The target is the U2A'/phosphoprotein 32 family A C-terminal domain-containing protein from Rhabditomorpha, possibly just one domain of it.

Target sequence: MLCYVKEYDMVRLTVELIDNAPQFINTVRERELNLRGYKIPVIENMGVTRDQFDVIDLTDNDVKRLDNLPLLKRLHTLYLHNNRVQ

Starting binder, the first template: DNDLDDEAIFEAILKDGKVPGKVRGKLGEENEVFKALHDVIVSGKPDPKFEIEILDPEALKDVVAIRIIRRKKQ

Every complex here is a computed model, so structures and binding outcomes alike are predictions rather than measurements.

## Candidate 1

Q: With N31Y and K35N in the binder's helix, which way does binding move?

A: Predicted binding deteriorates. In the template, N31 hydrogen-bonds to the target's D67 and the backbone of N68 and L69, while K35 forms a salt bridge with D67. The candidate has no reliable pose, so losing this polar network is only a plausible cause.

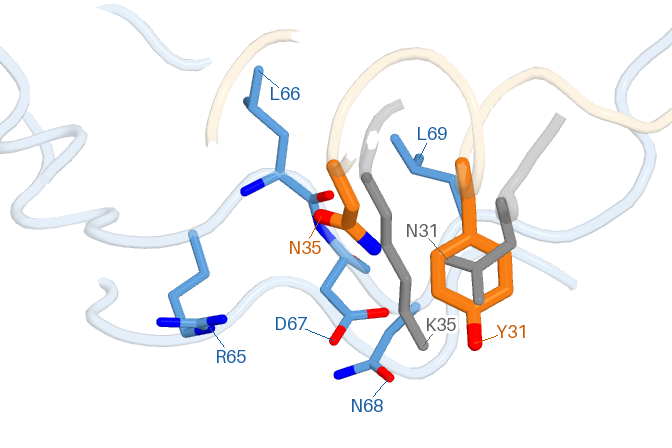
N31Y and K35N, laid onto the template's pose near target R65 to L69, with old side chains gray, new ones orange and target residues blue. Dashes in these pictures mark polar contacts in a single prediction; the description keeps to bonds found in a majority of the models.

## Candidate 2

Q: Following F34W in the helix, how does the binder compare with the template?

A: It is predicted to bind far better. F34 rests against target L66 and L69; the larger tryptophan keeps both and reaches L78, probably covering this hydrophobic patch more fully. Binder R70 also gains a hydrogen bond to the backbone of target L72. This becomes the template.

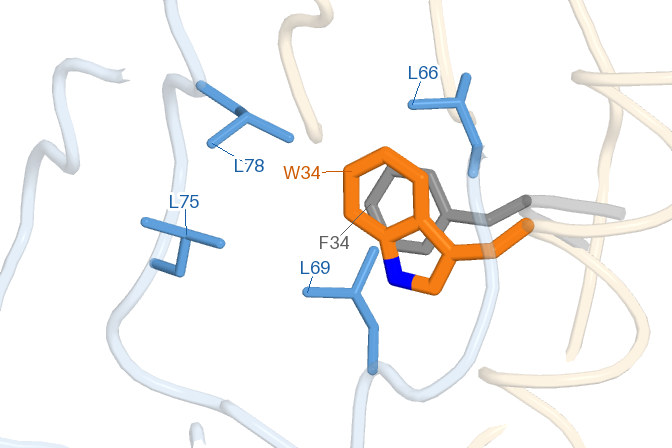
F34W beside target L66, L69, L75 and L78.

## Candidate 3

Q: Were the helix to carry H38Q, how would the binder fare?

A: Far worse, by prediction. H38 lies against target R65 and L66 and hydrogen-bonds to the L66 backbone, whereas glutamine touches only Q86. Binder N31 also loses its bonds to the target backbone, suggesting that the histidine helps seat the helix.

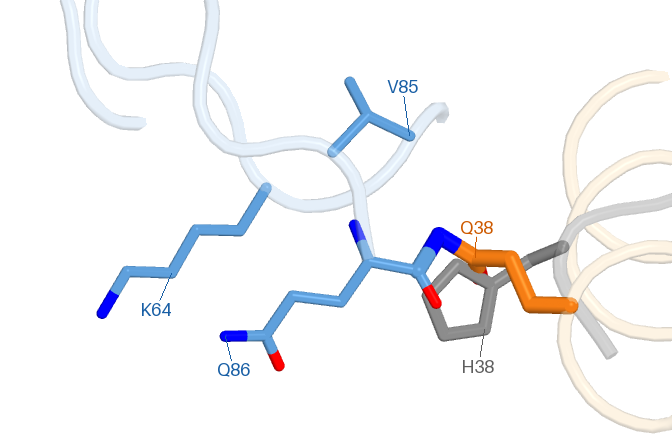
H38Q near target K64, V85 and Q86, with the old binder laid onto the new pose.

## Candidate 4

Q: What do E30W in the helix and I68T in strand 4 do to binding?

A: Predicted binding falls sharply. E30 touches only target L71, while tryptophan spreads over L69 to L72 and hydrogen-bonds to the P70 backbone. T68 keeps the backbone pairing with target H76 but loses isoleucine's contact with L75. That hydrophobic loss may outweigh the added surface, though neither substitution is tested alone.

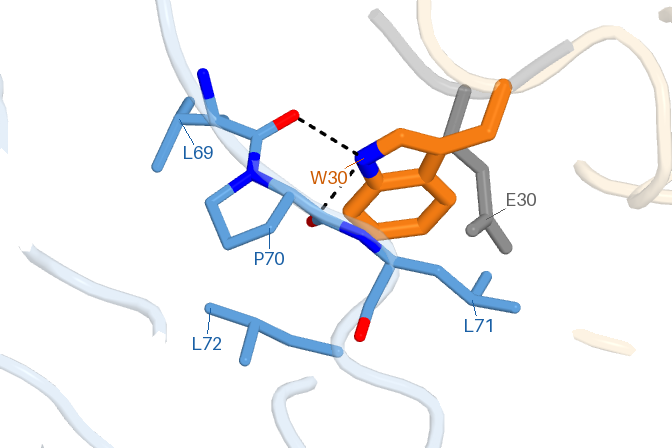
E30W beside target L69, P70, L71 and L72.

## Candidate 5

Q: After I66A in strand 4, how does the binder measure up?

A: It is expected to bind far worse. Binder I66 pairs with the backbone of target L78 and leans its side chain on L66. No dependable pose emerges with alanine, whose methyl group may leave a hollow in the interface.

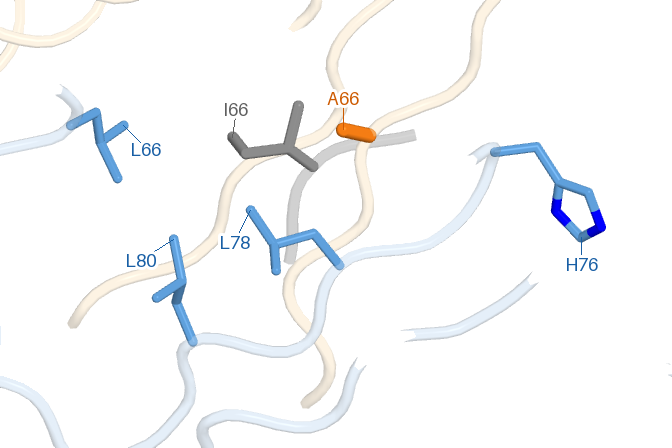
I66A near target L66, H76, L78 and L80.

## Candidate 6

Q: How would a binder with A8L, E51D and A65K fare?

A: Likely worse than the template. Positions 8 and 51, in strands 1 and 3, make no lasting target contact before or after. In strand 4, K65 keeps alanine's contact with target Y79 and adds T77. Binder N31, however, loses its hydrogen bonds, which may matter more; the local contacts do not explain that loss.

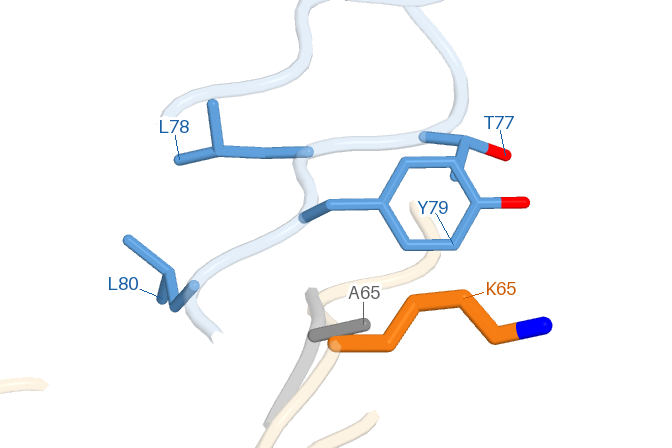
A65K beside target T77 to L80.

## Candidate 7

Q: With K35R and V42I in the helix and V64I in strand 4, where does binding go?

A: Downward, in the prediction. R35 adds a salt bridge to lysine's contact with target D67, position 42 still touches Q86, and position 64 still pairs with L80 and H81. Binder I66 loses touch with target L66, so the bulkier residues may slightly unseat the strand.

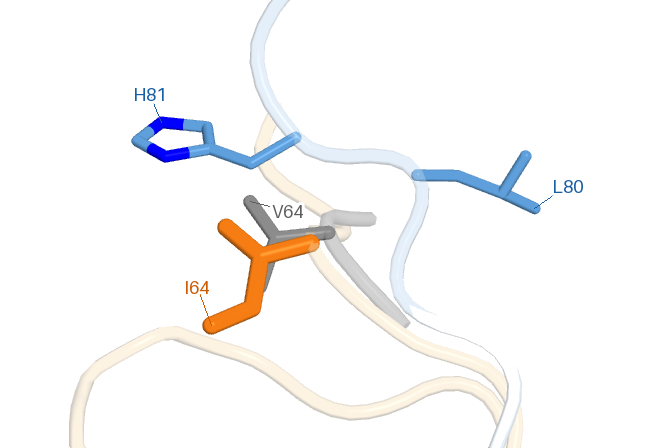
V64I beside target L80 and H81.

## Candidate 8

Q: Following L27N in a loop and E30N and V42A in the helix, how does the binder compare?

A: It is predicted to bind better. Position 27 gives up target K73, N30 only grazes L69 and L71 where glutamate rested on L71, and A42 keeps Q86. Binder H38 gains a hydrogen bond to the backbone of target Q86, perhaps because alanine leaves room, but no single substitution can take the credit. All three are carried forward.

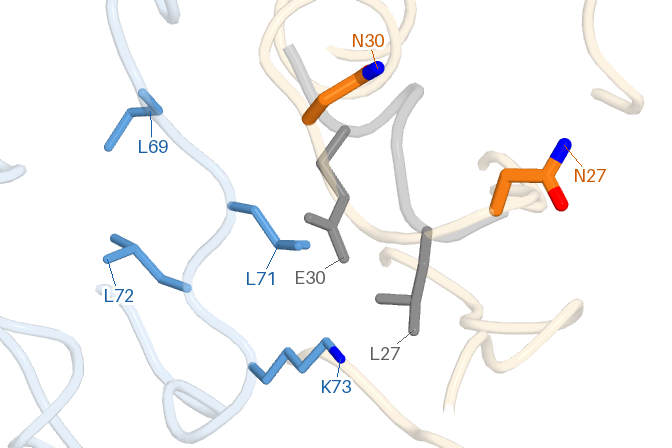
E30N and L27N near target L69, L71, L72 and K73.

## Candidate 9

Q: Were the helix to carry W34L and H38N, how would the binder fare?

A: Likely far worse. L34 keeps target L66 and L69 but falls short of L78. N38 retains histidine's contacts with R65 and L66 but not Q86, and binder N31 loses its bond to target D67. Shrinking both side chains together may leave the helix poorly supported.

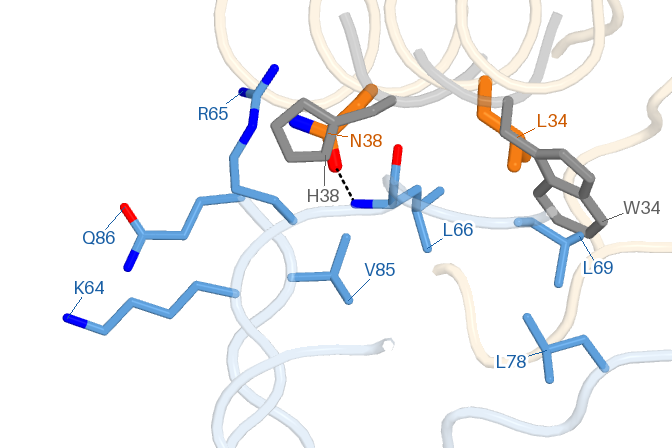
H38N and W34L among target K64, R65, L66, L69, L78, V85 and Q86.

## Candidate 10

Q: Which way do V64A and R67Q, both in strand 4, move binding?

A: Steeply downward, by prediction. V64 pairs with the backbone of target L80 and H81 and rests on H81, while R67 merely brushes H76. The candidate's pose is uncertain, but valine's larger part in the interface makes its loss the likelier cause.

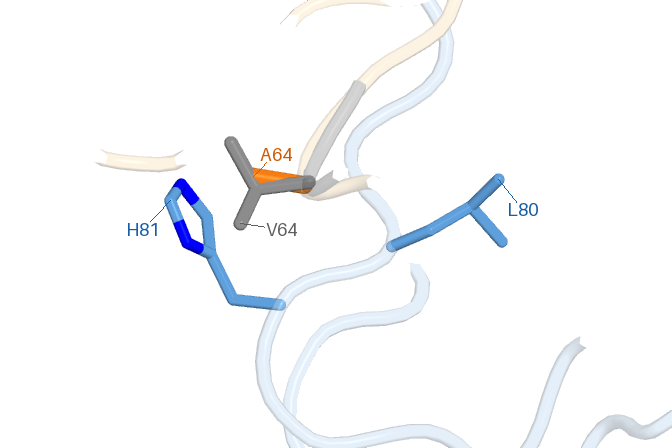
V64A near target L80 and H81.

## Candidate 11

Q: After G28M in the loop, A42L in the helix and V64Y in strand 4, how does the binder compare?

A: It is predicted to bind far worse. M28 loses glycine's faint contact with target L71, and L42 leaves Q86. Y64 keeps the backbone pairing and adds Y79, yet binder N31 loses its bonds to target D67 and N68. The added bulk may disturb the overall fit.

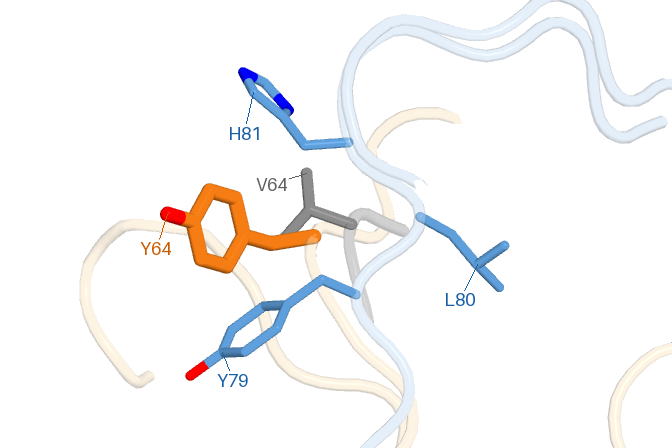
V64Y beside target Y79, L80 and H81.

## Candidate 12

Q: How would the binder fare with V64Y and R70M in strand 4?

A: Likely far worse. Y64 still touches target H81 but pairs only with L80, and the pose shifts. R70 hydrogen-bonds to the backbone of target L72, K73 and L75, which methionine's side chain cannot do, and M70 makes no stable contact. Both ends of the strand appear to loosen.

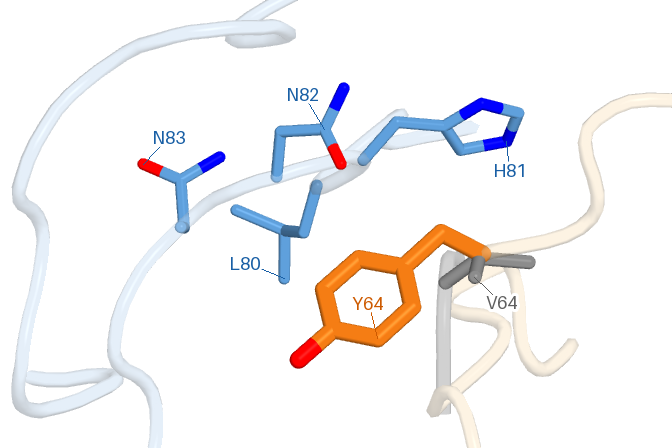
V64Y near target L80, H81, N82 and N83.

## Candidate 13

Q: With W34L in the helix and R67K in strand 4, which way does binding move?

A: Predicted binding improves. L34 keeps target L66 and L69 and trades L78 for D67, while K67 settles on T77 where arginine only skimmed H76. Binder N27 gains target L71, and N30 bonds to the L69 backbone, although R70 loses some backbone bonds. Given candidate 9, leucine's value probably depends on its companions, such as H38. Both substitutions enter the template.

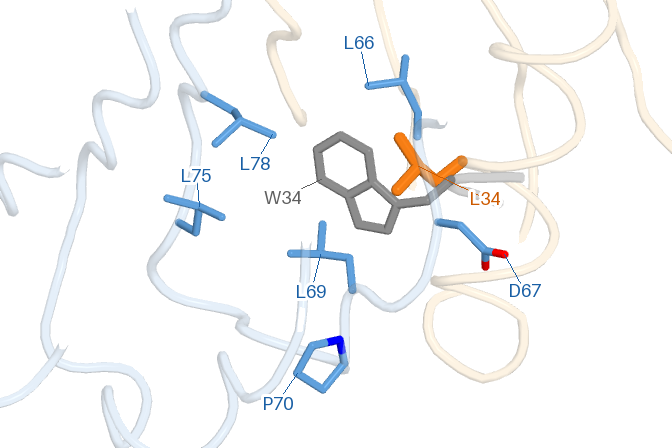
W34L among target L66, D67, L69, P70, L75 and L78.

## Candidate 14

Q: Following V64L in strand 4, how does the binder compare?

A: It is expected to bind far worse. Leucine keeps valine's contacts with target L80 and H81 and adds Y79, but binder N27, N30 and K35 lose contacts with target L71, L69 and D67. Valine's compact, branched shape suits a strand and may let the rest of the binder sit closer.

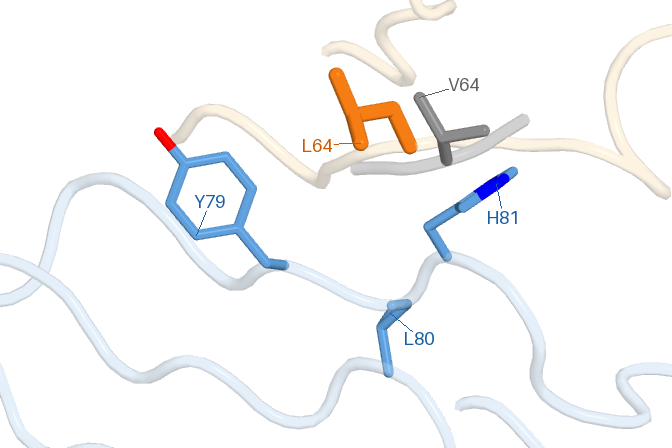
V64L beside target Y79, L80 and H81.

## Candidate 15

Q: Were strand 4 to carry I66M, how would the binder fare?

A: Likely far worse. Methionine keeps the backbone pairing with target L78, but its side chain rests on L78 instead of L66. Binder N31 and H38 lose hydrogen bonds to target D67 and L66. With alanine also faring badly, isoleucine's shape seems to matter beyond its hydrophobicity.

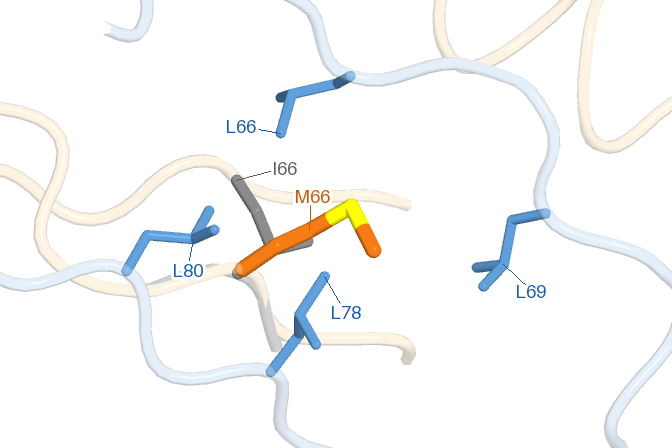
I66M among target L66, L69, L78 and L80.

## Candidate 16

Q: What do D39S in the helix and V64S and A65V in strand 4 do to binding?

A: Predicted binding drops sharply. S39 loses aspartate's slight contact with target R65, and V65 touches Y79 as alanine does. S64 still touches H81 but no longer pairs with its backbone, so small, polar serine may hold the strand less well, though the effects cannot be separated.

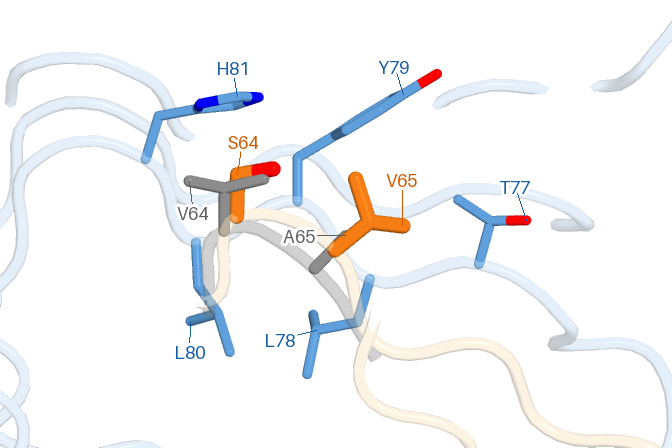
V64S and A65V beside target T77 to H81.

## Candidate 17

Q: After N31Q in the helix and V64A in strand 4, how does the binder compare?

A: It is predicted to bind far worse. Q31 touches target N68 and L69 but makes none of asparagine's hydrogen bonds, perhaps because it is too long. A64 keeps valine's contacts with L80 and H81. Binder K35 leaves target D67 and approaches the like-charged R65. Either substitution could contribute.

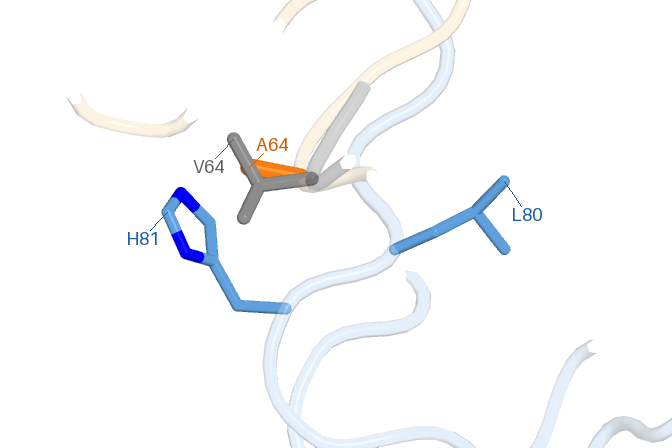
V64A beside target L80 and H81.

## What the target wants

Candidate 13 is the best overall, with a confidently modelled interface and far better predicted binding than the start. It carries L27N, E30N, F34L, V42A and R67K.

Final binder: DNDLDDEAIFEAILKDGKVPGKVRGKNGENNEVLKALHDVIASGKPDPKFEIEILDPEALKDVVAIKIIRRKKQ

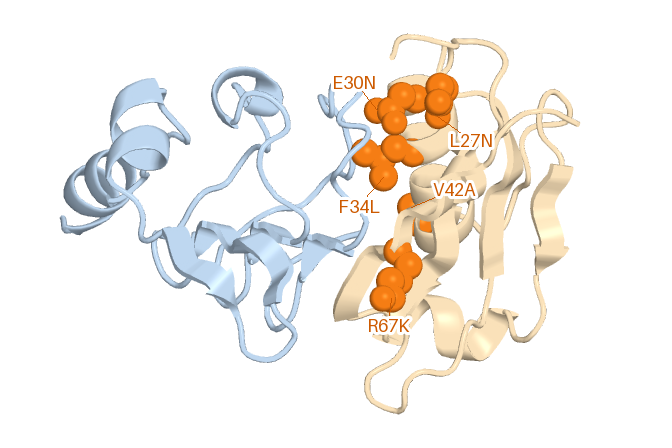
The final complex, with the target pale blue, the binder pale orange and side chains that differ from the start as orange spheres.

The predictions favor a binder strand that pairs with target H76, L78, L80 and H81, using branched hydrophobic residues at binder positions 64, 66 and 68. V64 and I66 look especially exacting, since every candidate replacing either loses ground. With less direct evidence, the models also favor keeping A65 against target Y79, K67 against T77 and R70 near K73.

On the helix, they favor N31 for hydrogen bonds to target D67 through L69, H38 against R65 and L66, and a hydrophobic residue at 34 over L66 and L69. Tryptophan there beats phenylalanine, and leucine does well alongside H38 and K67. Asparagines at 27 and 30 and alanine at 42 help as a group.

The predictions argue against resizing V64 or I66, replacing H38, or giving up N31's hydrogen bonds. Extra contact at one position is a poor guide when it costs established contacts elsewhere.